Client: Which surface of the nitrogenase molybdenum-iron cofactor biosynthesis protein NifB does this antibody Fv cover? Here are the starting sequences, numbered straight along each chain.
Target, a bacterial NifB sequence: MLIAVTSRDGREINQHFGHAERFLIYEVDGGDARLVDERKIERYCTGESDHSQRAHILSSIAGALVGCRALVCAQIGPGPLMELERLGLEAFTADGPIKATLVELAKVL
Starting antibody, heavy and light: VH: EVQLQQSGPELVKPGASVKMSCKASGYTKTLYHFNWVKQSHGKSLEWIGRIFPGIKYKFYNQKFKGKATLTVDKSSRTAHMELRSLTSADSALYFCVRSTLRIKSAMEYWGQGTTVTVSS VL: DILLTQSPAILSVSPGERVSFSCRASQSDDDDVHWYQQRTNGSPRLVIKYTSILQSGIPSRFSGSGSGTDFTLSINSVESEDIADYYCQQGYDRPLTFGGGTKLEIK

Backbone model:
Amino acid sequence: MLIAVTSRDGREINQHFGHAERFLIYEVDGGDARLVDERKIERYCTGESDHSQRAHILSSIAGALVGCRALVCAQIGPGPLMELERLGLEAFTADGPIKATLVELAKVL
Amino acid sequence: EVQLQQSGPELVKPGASVKMSCKASGYTKTLYHFNWVKQSHGKSLEWIGRIFPGIKYKFYNQKFKGKATLTVDKSSRTAHMELRSLTSADSALYFCVRSTLRIKSAMEYWGQGTTVTVSS
Amino acid sequence: DILLTQSPAILSVSPGERVSFSCRASQSDDDDVHWYQQRTNGSPRLVIKYTSILQSGIPSRFSGSGSGTDFTLSINSVESEDIADYYCQQGYDRPLTFGGGTKLEIK
């Protein structure tokens, strides 16, 4: 299965969704997680941004998550969360090492 | 339904350590953190940190690094917090709190609290 | 660290009145704000999550709103069982932080 992650360093889950400019795409299978793709995205602005601008950016971001079973980030606000869940994508918050965390997460997905 | 049962009150001397426990019942298949929260005199609440049992990863509020140590026994679904080098400032009510890794799950399930009293 | 400031420290109202609790964040927190009720000698109980989502089992007289740095918990017709301390909490950045609380008193 494919799981998308936001990360500043490619090692730990440490990046808020709204600050991400890429998704790291991991293939998680048989107790292993390996990086298989990096998909560039337009950064989602938070706070005082226009709702129509956010919706357009979020639609583009959803396209970058095609084929993913889940998204894992340090945090995500309620607006983007609702939109991704409406499109059938599950979102998770975590701390710490990417690969070990994704192996555990895949056991309940 | 998840329930968190914490260990009983502790009366301890300055300079000692205390270790308290939090046992989760009503297990679900979801992944979760055990969080710990201190409630001081004047009712202020402070997040101490959390532990993810799946990989035993600990994240501490920097204020509590060196003071608190978080551990977990996954097989018994019991989390522990040890407080070291106790002073009167550590006298407080300590909650364990469960939150799931699935977003939209704030700190939903709170234990009853463990009172720590540091006597002079 | 994100500082949450709750005001006033004490709200005193009559049964059936509407009451609002204020929470201000020191910086924008992407509406990742949650509200807890703590009755005397009790544990905190989640009431509102993510600014406006009512927690299961909480009466519909409770509601939440806000954005940016300003957040509000409201009870539209206060009942005696609502006597408690109320705390806001942000989940946007670690460490997670709480407001100082507002005590609700009922005359």

Consultant: It covers the target's edge strand from Glu90 to Thr93, the loop after it through Pro97, the loop around Gln75 to Gly77, and faces of two helices, one near Leu81 and Glu85, the other from Ala100 to Val108. Heavy Ile103 sits in the middle, against target Ile76, Leu81 and Phe92. Around it, heavy Arg50 and light Arg94 both pair with target Asp95, heavy Arg102 with Glu90, and heavy Lys104 with Glu85. All of this, structures and rankings alike, is computed; nothing here has been measured, and real binding is unknown. Variants are ranked by predicted binding, and a mutation is carried forward only if its variant ranks better than the current lead.

Client: Take two light-chain mutations together, D32F in CDR-L1 and I53M in CDR-L2. What happens?

Consultant: The variant with D32F and I53M ranks better, so both are carried forward. Asp32 hydrogen-bonds to target Gln75; Phe32 instead lies against Gln75 and Pro78. Ile53 has no lasting contact, while Met53 reaches target Met82. Both changes add nonpolar surface, which probably suits this patch, but the two arrive together and neither can be credited alone.

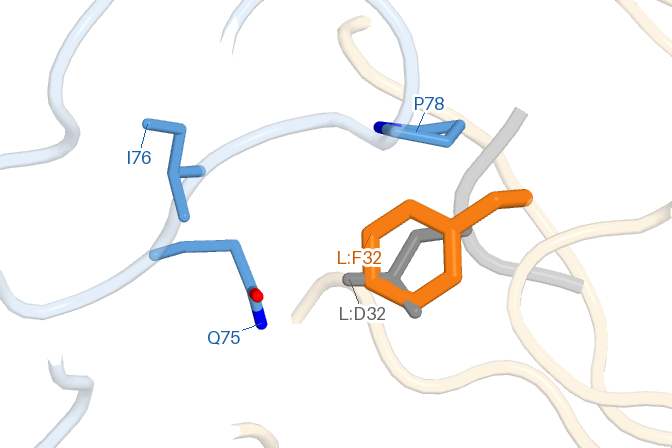
Light D32F near target Gln75, Ile76 and Pro78, with the old side chain gray, the new one orange and the target's residues blue. Each close-up shows one of several predicted models, with close polar atoms joined by dashes; a bond that most other predictions lack is treated as absent in the text.

Client: Next is L31I in heavy CDR-H1. Leucine and isoleucine are the same size, so does it matter?

Consultant: It does: L31I ranks far worse. In the current lead, Leu31 nestles against target Glu104, Leu105 and Val108. With Ile31, the prediction settles on no dependable way of docking. Since size and greasiness are matched, the difference in branching may be what this helix face tolerates poorly.

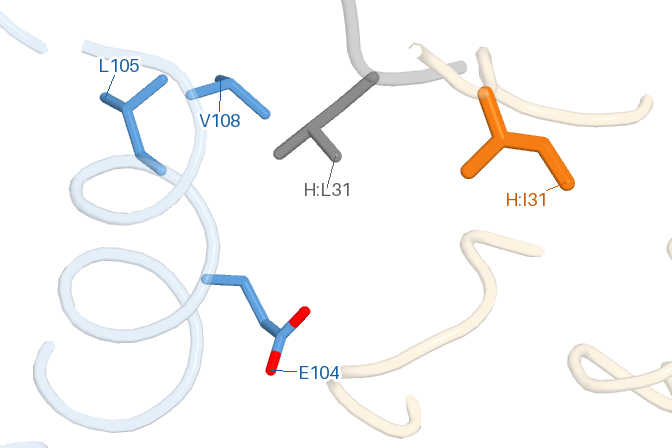
Heavy L31I, laid onto the earlier design's pose, beside target Glu104, Leu105 and Val108.

Client: And Y92R, in light CDR-L3?

Consultant: Y92R ranks far worse. Tyr92 rests its ring on target His16, and the Arg92 variant has no trustworthy docked arrangement. Arginine is long and charged where tyrosine is flat and aromatic, so losing the ring is a likely cause.

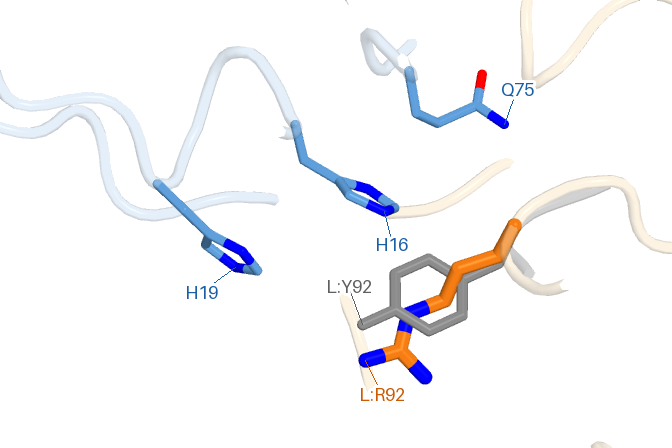
Light Y92R, laid onto the earlier design's pose, near target His16, His19 and Gln75.

Client: What about R50L, in heavy CDR-H2?

Consultant: R50L falls far down, ranking far worse than the current lead. Arg50 forms a salt bridge with target Asp95. Leucine has no charge to offer that acid, which probably explains why the predicted complex loses its definition.

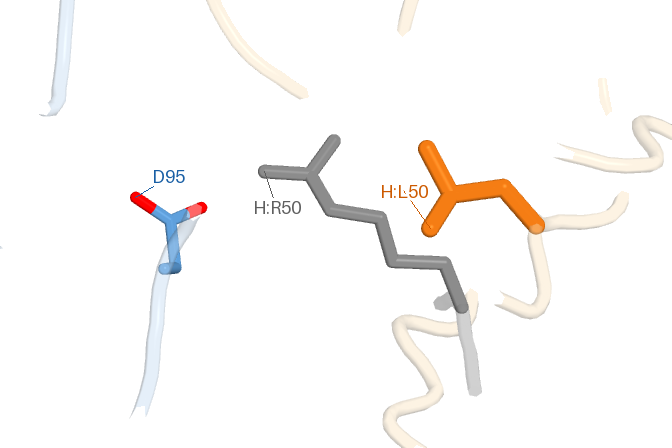
Heavy R50L near target Asp95.

Client: Now a pair: G54W in heavy CDR-H2 with R94S in light CDR-L3.

Consultant: Together, G54W and R94S rank far worse, and the docking becomes uncertain. Gly54 only grazes target Glu104, whereas Arg94 holds a salt bridge with Asp95. The bulk of tryptophan and the missing arginine charge are both plausible causes, and this variant cannot separate them.

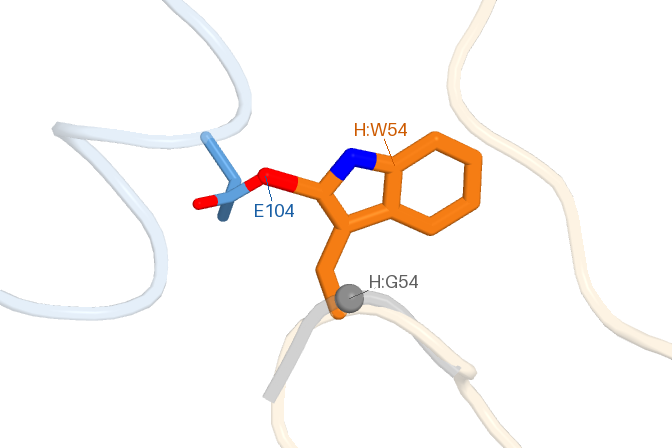
Heavy G54W near target Glu104.

Client: Then consider R94H alone, in light CDR-L3.

Consultant: R94H also ranks far worse. Arg94 starts from the same salt bridge with target Asp95, and with His94 no reliable pose emerges. Histidine is shorter and mostly uncharged at neutral pH, so it is probably a weak substitute for arginine beside this acid.

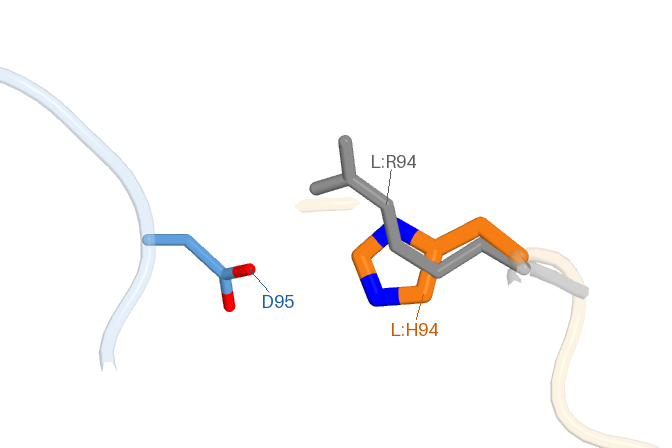
Light R94H, laid onto the earlier design's pose, near target Asp95.

Client: G91S, in the same light-chain loop, adds only a small side chain. How does it fare?

Consultant: Small as it is, G91S ranks far worse. The backbone of Gly91 hydrogen-bonds to target Gln75, and the Ser91 variant yields no well-defined complex. Serine could in principle keep a backbone bond, so the added side chain or reduced flexibility may be the trouble.

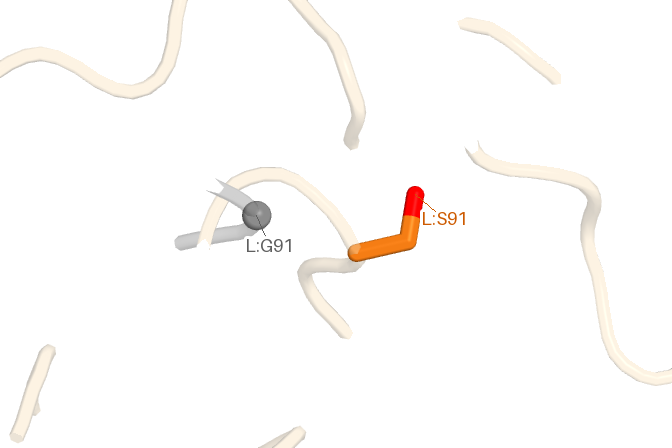
Light G91S, with no target residue close enough to be drawn.

Client: Back to heavy position 50, this time with a polar replacement: R50N.

Consultant: R50N ranks far worse. Again the lead's salt bridge to target Asp95 is at stake, and again the model finds no convincing placement for the variant. Asparagine is polar but neutral, which suggests that polarity without positive charge is not enough here.

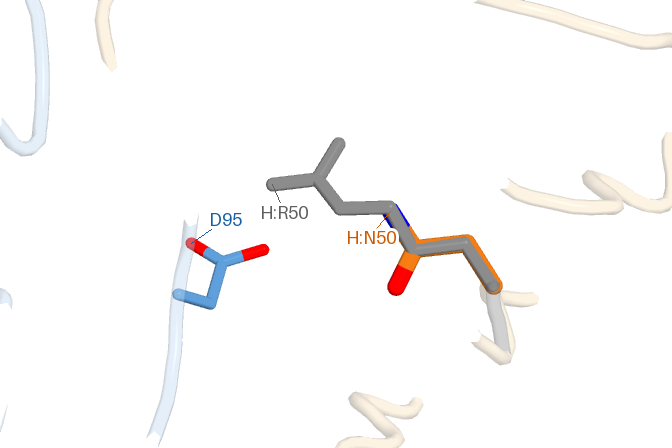
Heavy R50N, laid onto the earlier design's pose, near target Asp95.

Client: Another pair: F52K in heavy CDR-H2 and D30E in light CDR-L1.

Consultant: The variant carrying F52K and D30E ranks far worse. Phe52 has slight contact with target Thr101 and Glu104, and Asp30 just reaches Thr46; afterwards, neither new residue can be placed with confidence. These light contacts don't explain so large a drop, and the pairing leaves the responsible mutation open.

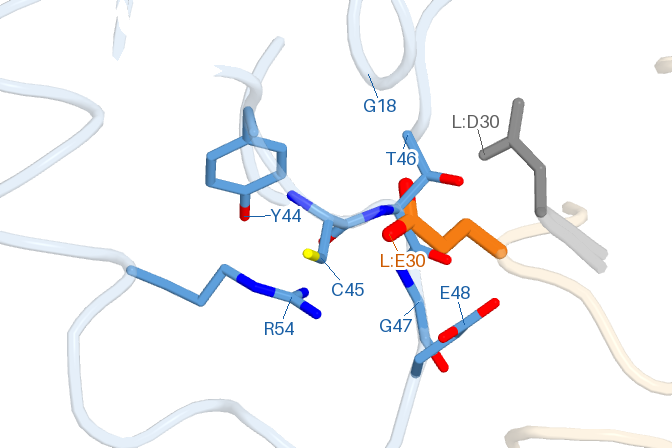
Light D30E, laid onto the earlier design's pose, near target residues including Tyr44, Cys45, Thr46 and Arg54.

Client: K58P puts a proline into heavy CDR-H2. What does that do?

Consultant: K58P ranks better and joins the current lead. Neither Lys58 nor Pro58 holds a lasting target contact, so any benefit is indirect. Nearby, heavy Phe52 now meets target Glu104, Tyr57 hydrogen-bonds to Glu12, and Phe59 meets Asp95, although heavy Arg102 loses its salt bridge with Glu85. Proline's rigidity may help hold the loop in a favorable shape.

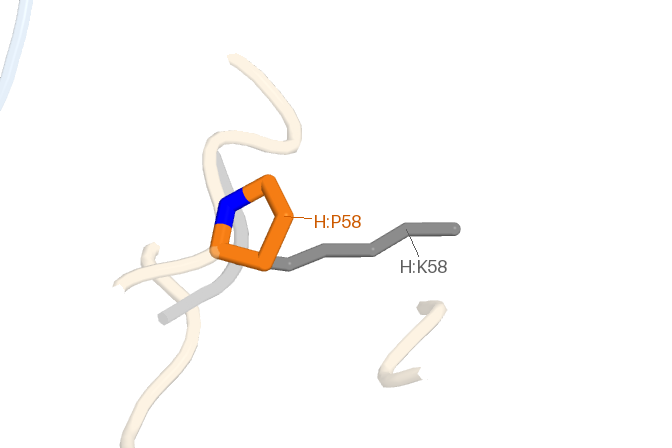
Heavy K58P, with no target residue close enough to be drawn.

Client: Next, R50Y in the heavy chain together with G91Y in the light chain.

Consultant: R50Y with G91Y ranks far worse. Tyr50 still hydrogen-bonds to target Asp95, but the salt bridge is gone. Tyr91 replaces Gly91's backbone bond to Gln75 with a faint touch on Thr93. Light Asp29 also loses its salt bridge with target Arg54. Lost charge and added bulk could each contribute; the pair does not say how much.

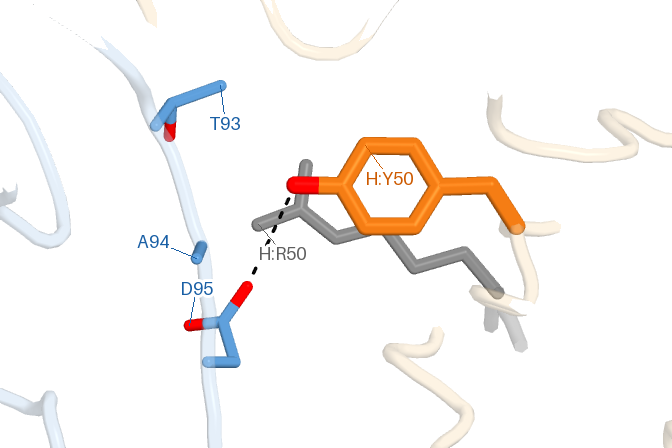
Heavy R50Y near target Thr93, Ala94 and Asp95.

Client: What of D29L, in light CDR-L1?

Consultant: D29L ranks far worse. Asp29 touches target Cys45 and forms a salt bridge with Arg54; Leu29 keeps no lasting contact. Neighboring Phe32 shifts from Pro78 toward His16 and Ile76. Swapping an acid for a greasy side chain beside Arg54 probably costs a favorable charge pairing.

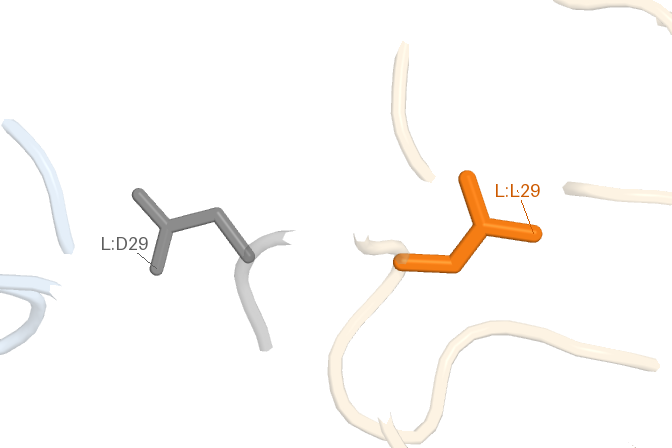
Light D29L, with the old binder laid onto the new pose and no target residue close enough to be drawn.

Client: And L101N, in heavy CDR-H3?

Consultant: L101N ranks far worse. Leu101 bonds backbone to backbone with target Thr93, and the Asn101 variant lacks a dependable pose. Asparagine has a backbone too, so that contact alone doesn't explain the result; a polar side chain may simply suit this spot poorly.

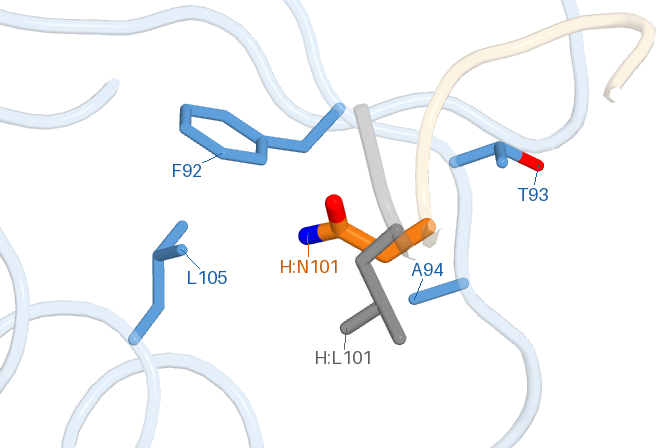
Heavy L101N, laid onto the earlier design's pose, near target Phe92, Thr93, Ala94 and Leu105.

Client: H33F swaps one ring for another in heavy CDR-H1. Does the ranking move?

Consultant: It moves up: H33F ranks better and is carried forward. His33 makes only glancing contact with target Thr93, Ala94 and Asp95, while Phe33 settles against Thr93. A larger, less polar ring probably suits this spot. The gain comes even though heavy Ile103 loses a backbone bond to Ala91 and light Asp29 its salt bridge with Arg54.

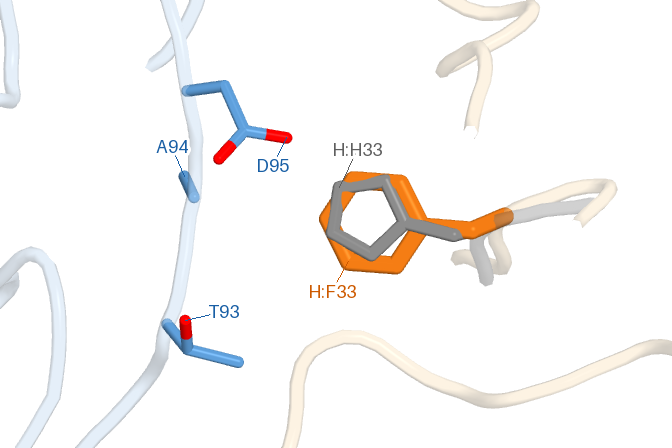
Heavy H33F near target Thr93, Ala94 and Asp95.

Client: Finally, D30E by itself in light CDR-L1.

Consultant: D30E ranks about the same, so the current lead keeps Asp30. Asp30 touches target Gly77 and its side chain hydrogen-bonds to the backbone of Gly79; Glu30 retains that bond but not the Gly77 contact. Both residues are acidic, which may be why little changes.

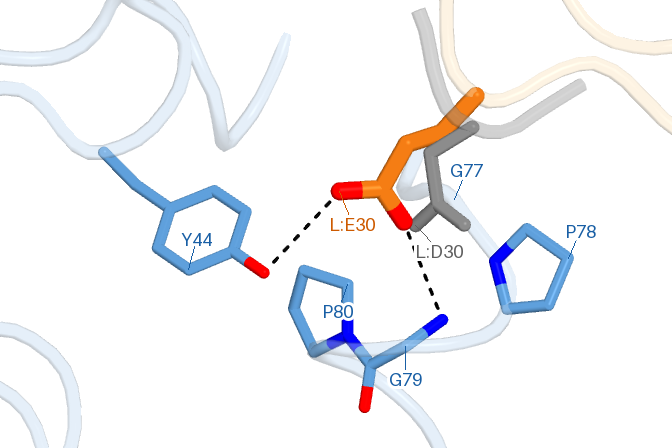
Light D30E near target Tyr44, Gly77, Pro78, Gly79 and Pro80.

Client: So which design ends up on top?

Consultant: The one carrying heavy H33F and K58P with light D32F and I53M. It ranks far better than the start, and its predicted interface is confident.
Final antibody, heavy and light: VH: EVQLQQSGPELVKPGASVKMSCKASGYTKTLYFFNWVKQSHGKSLEWIGRIFPGIKYPFYNQKFKGKATLTVDKSSRTAHMELRSLTSADSALYFCVRSTLRIKSAMEYWGQGTTVTVSS VL: DILLTQSPAILSVSPGERVSFSCRASQSDDDFVHWYQQRTNGSPRLVIKYTSMLQSGIPSRFSGSGSGTDFTLSINSVESEDIADYYCQQGYDRPLTFGGGTKLEIK

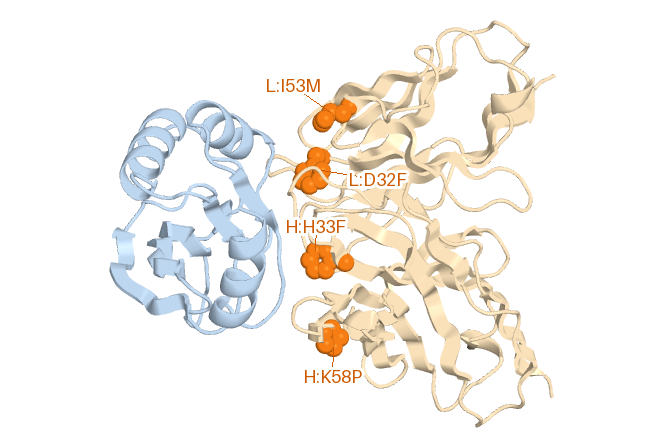
The whole final complex, target pale blue and binder pale orange, with the side chains that differ from the start as orange spheres.

Client: What does this target want from a binder?

Consultant: The predictions favor positive charge around target Asp95. Heavy Arg50 fails to give way to leucine or asparagine, and light Arg94 to histidine; the paired variants with tyrosine at 50 and serine at 94 agree. Heavy Arg102 and Lys104 also pair with target acids, Glu90 and Glu85, though neither is tested by mutation.

Nonpolar side chains are favored in the middle and along the helix: heavy Ile103 at the center, Leu31 against Leu105 and Val108, Leu101 beside the strand, and Phe33 on Thr93. On the light chain, Tyr92 belongs by His16, and Phe32 fits Gln75 and Pro78, though its benefit is not separated from that of Met53. Light Gly91 is best left bare, since serine alone ranks far worse. Light position 30 accepts either acid in the final setting. Asp29 should not become leucine, yet its salt bridge with Arg54 is absent from the final design, so that contact is not clearly essential.

Heavy Pro58 shows that a residue without target contact can still matter, perhaps through loop shape. What to avoid is removing charge near Asp95, adding a side chain at light 91, or placing asparagine at heavy 101. Heavy G54W and F52K remain unresolved, because each is tried only alongside another mutation.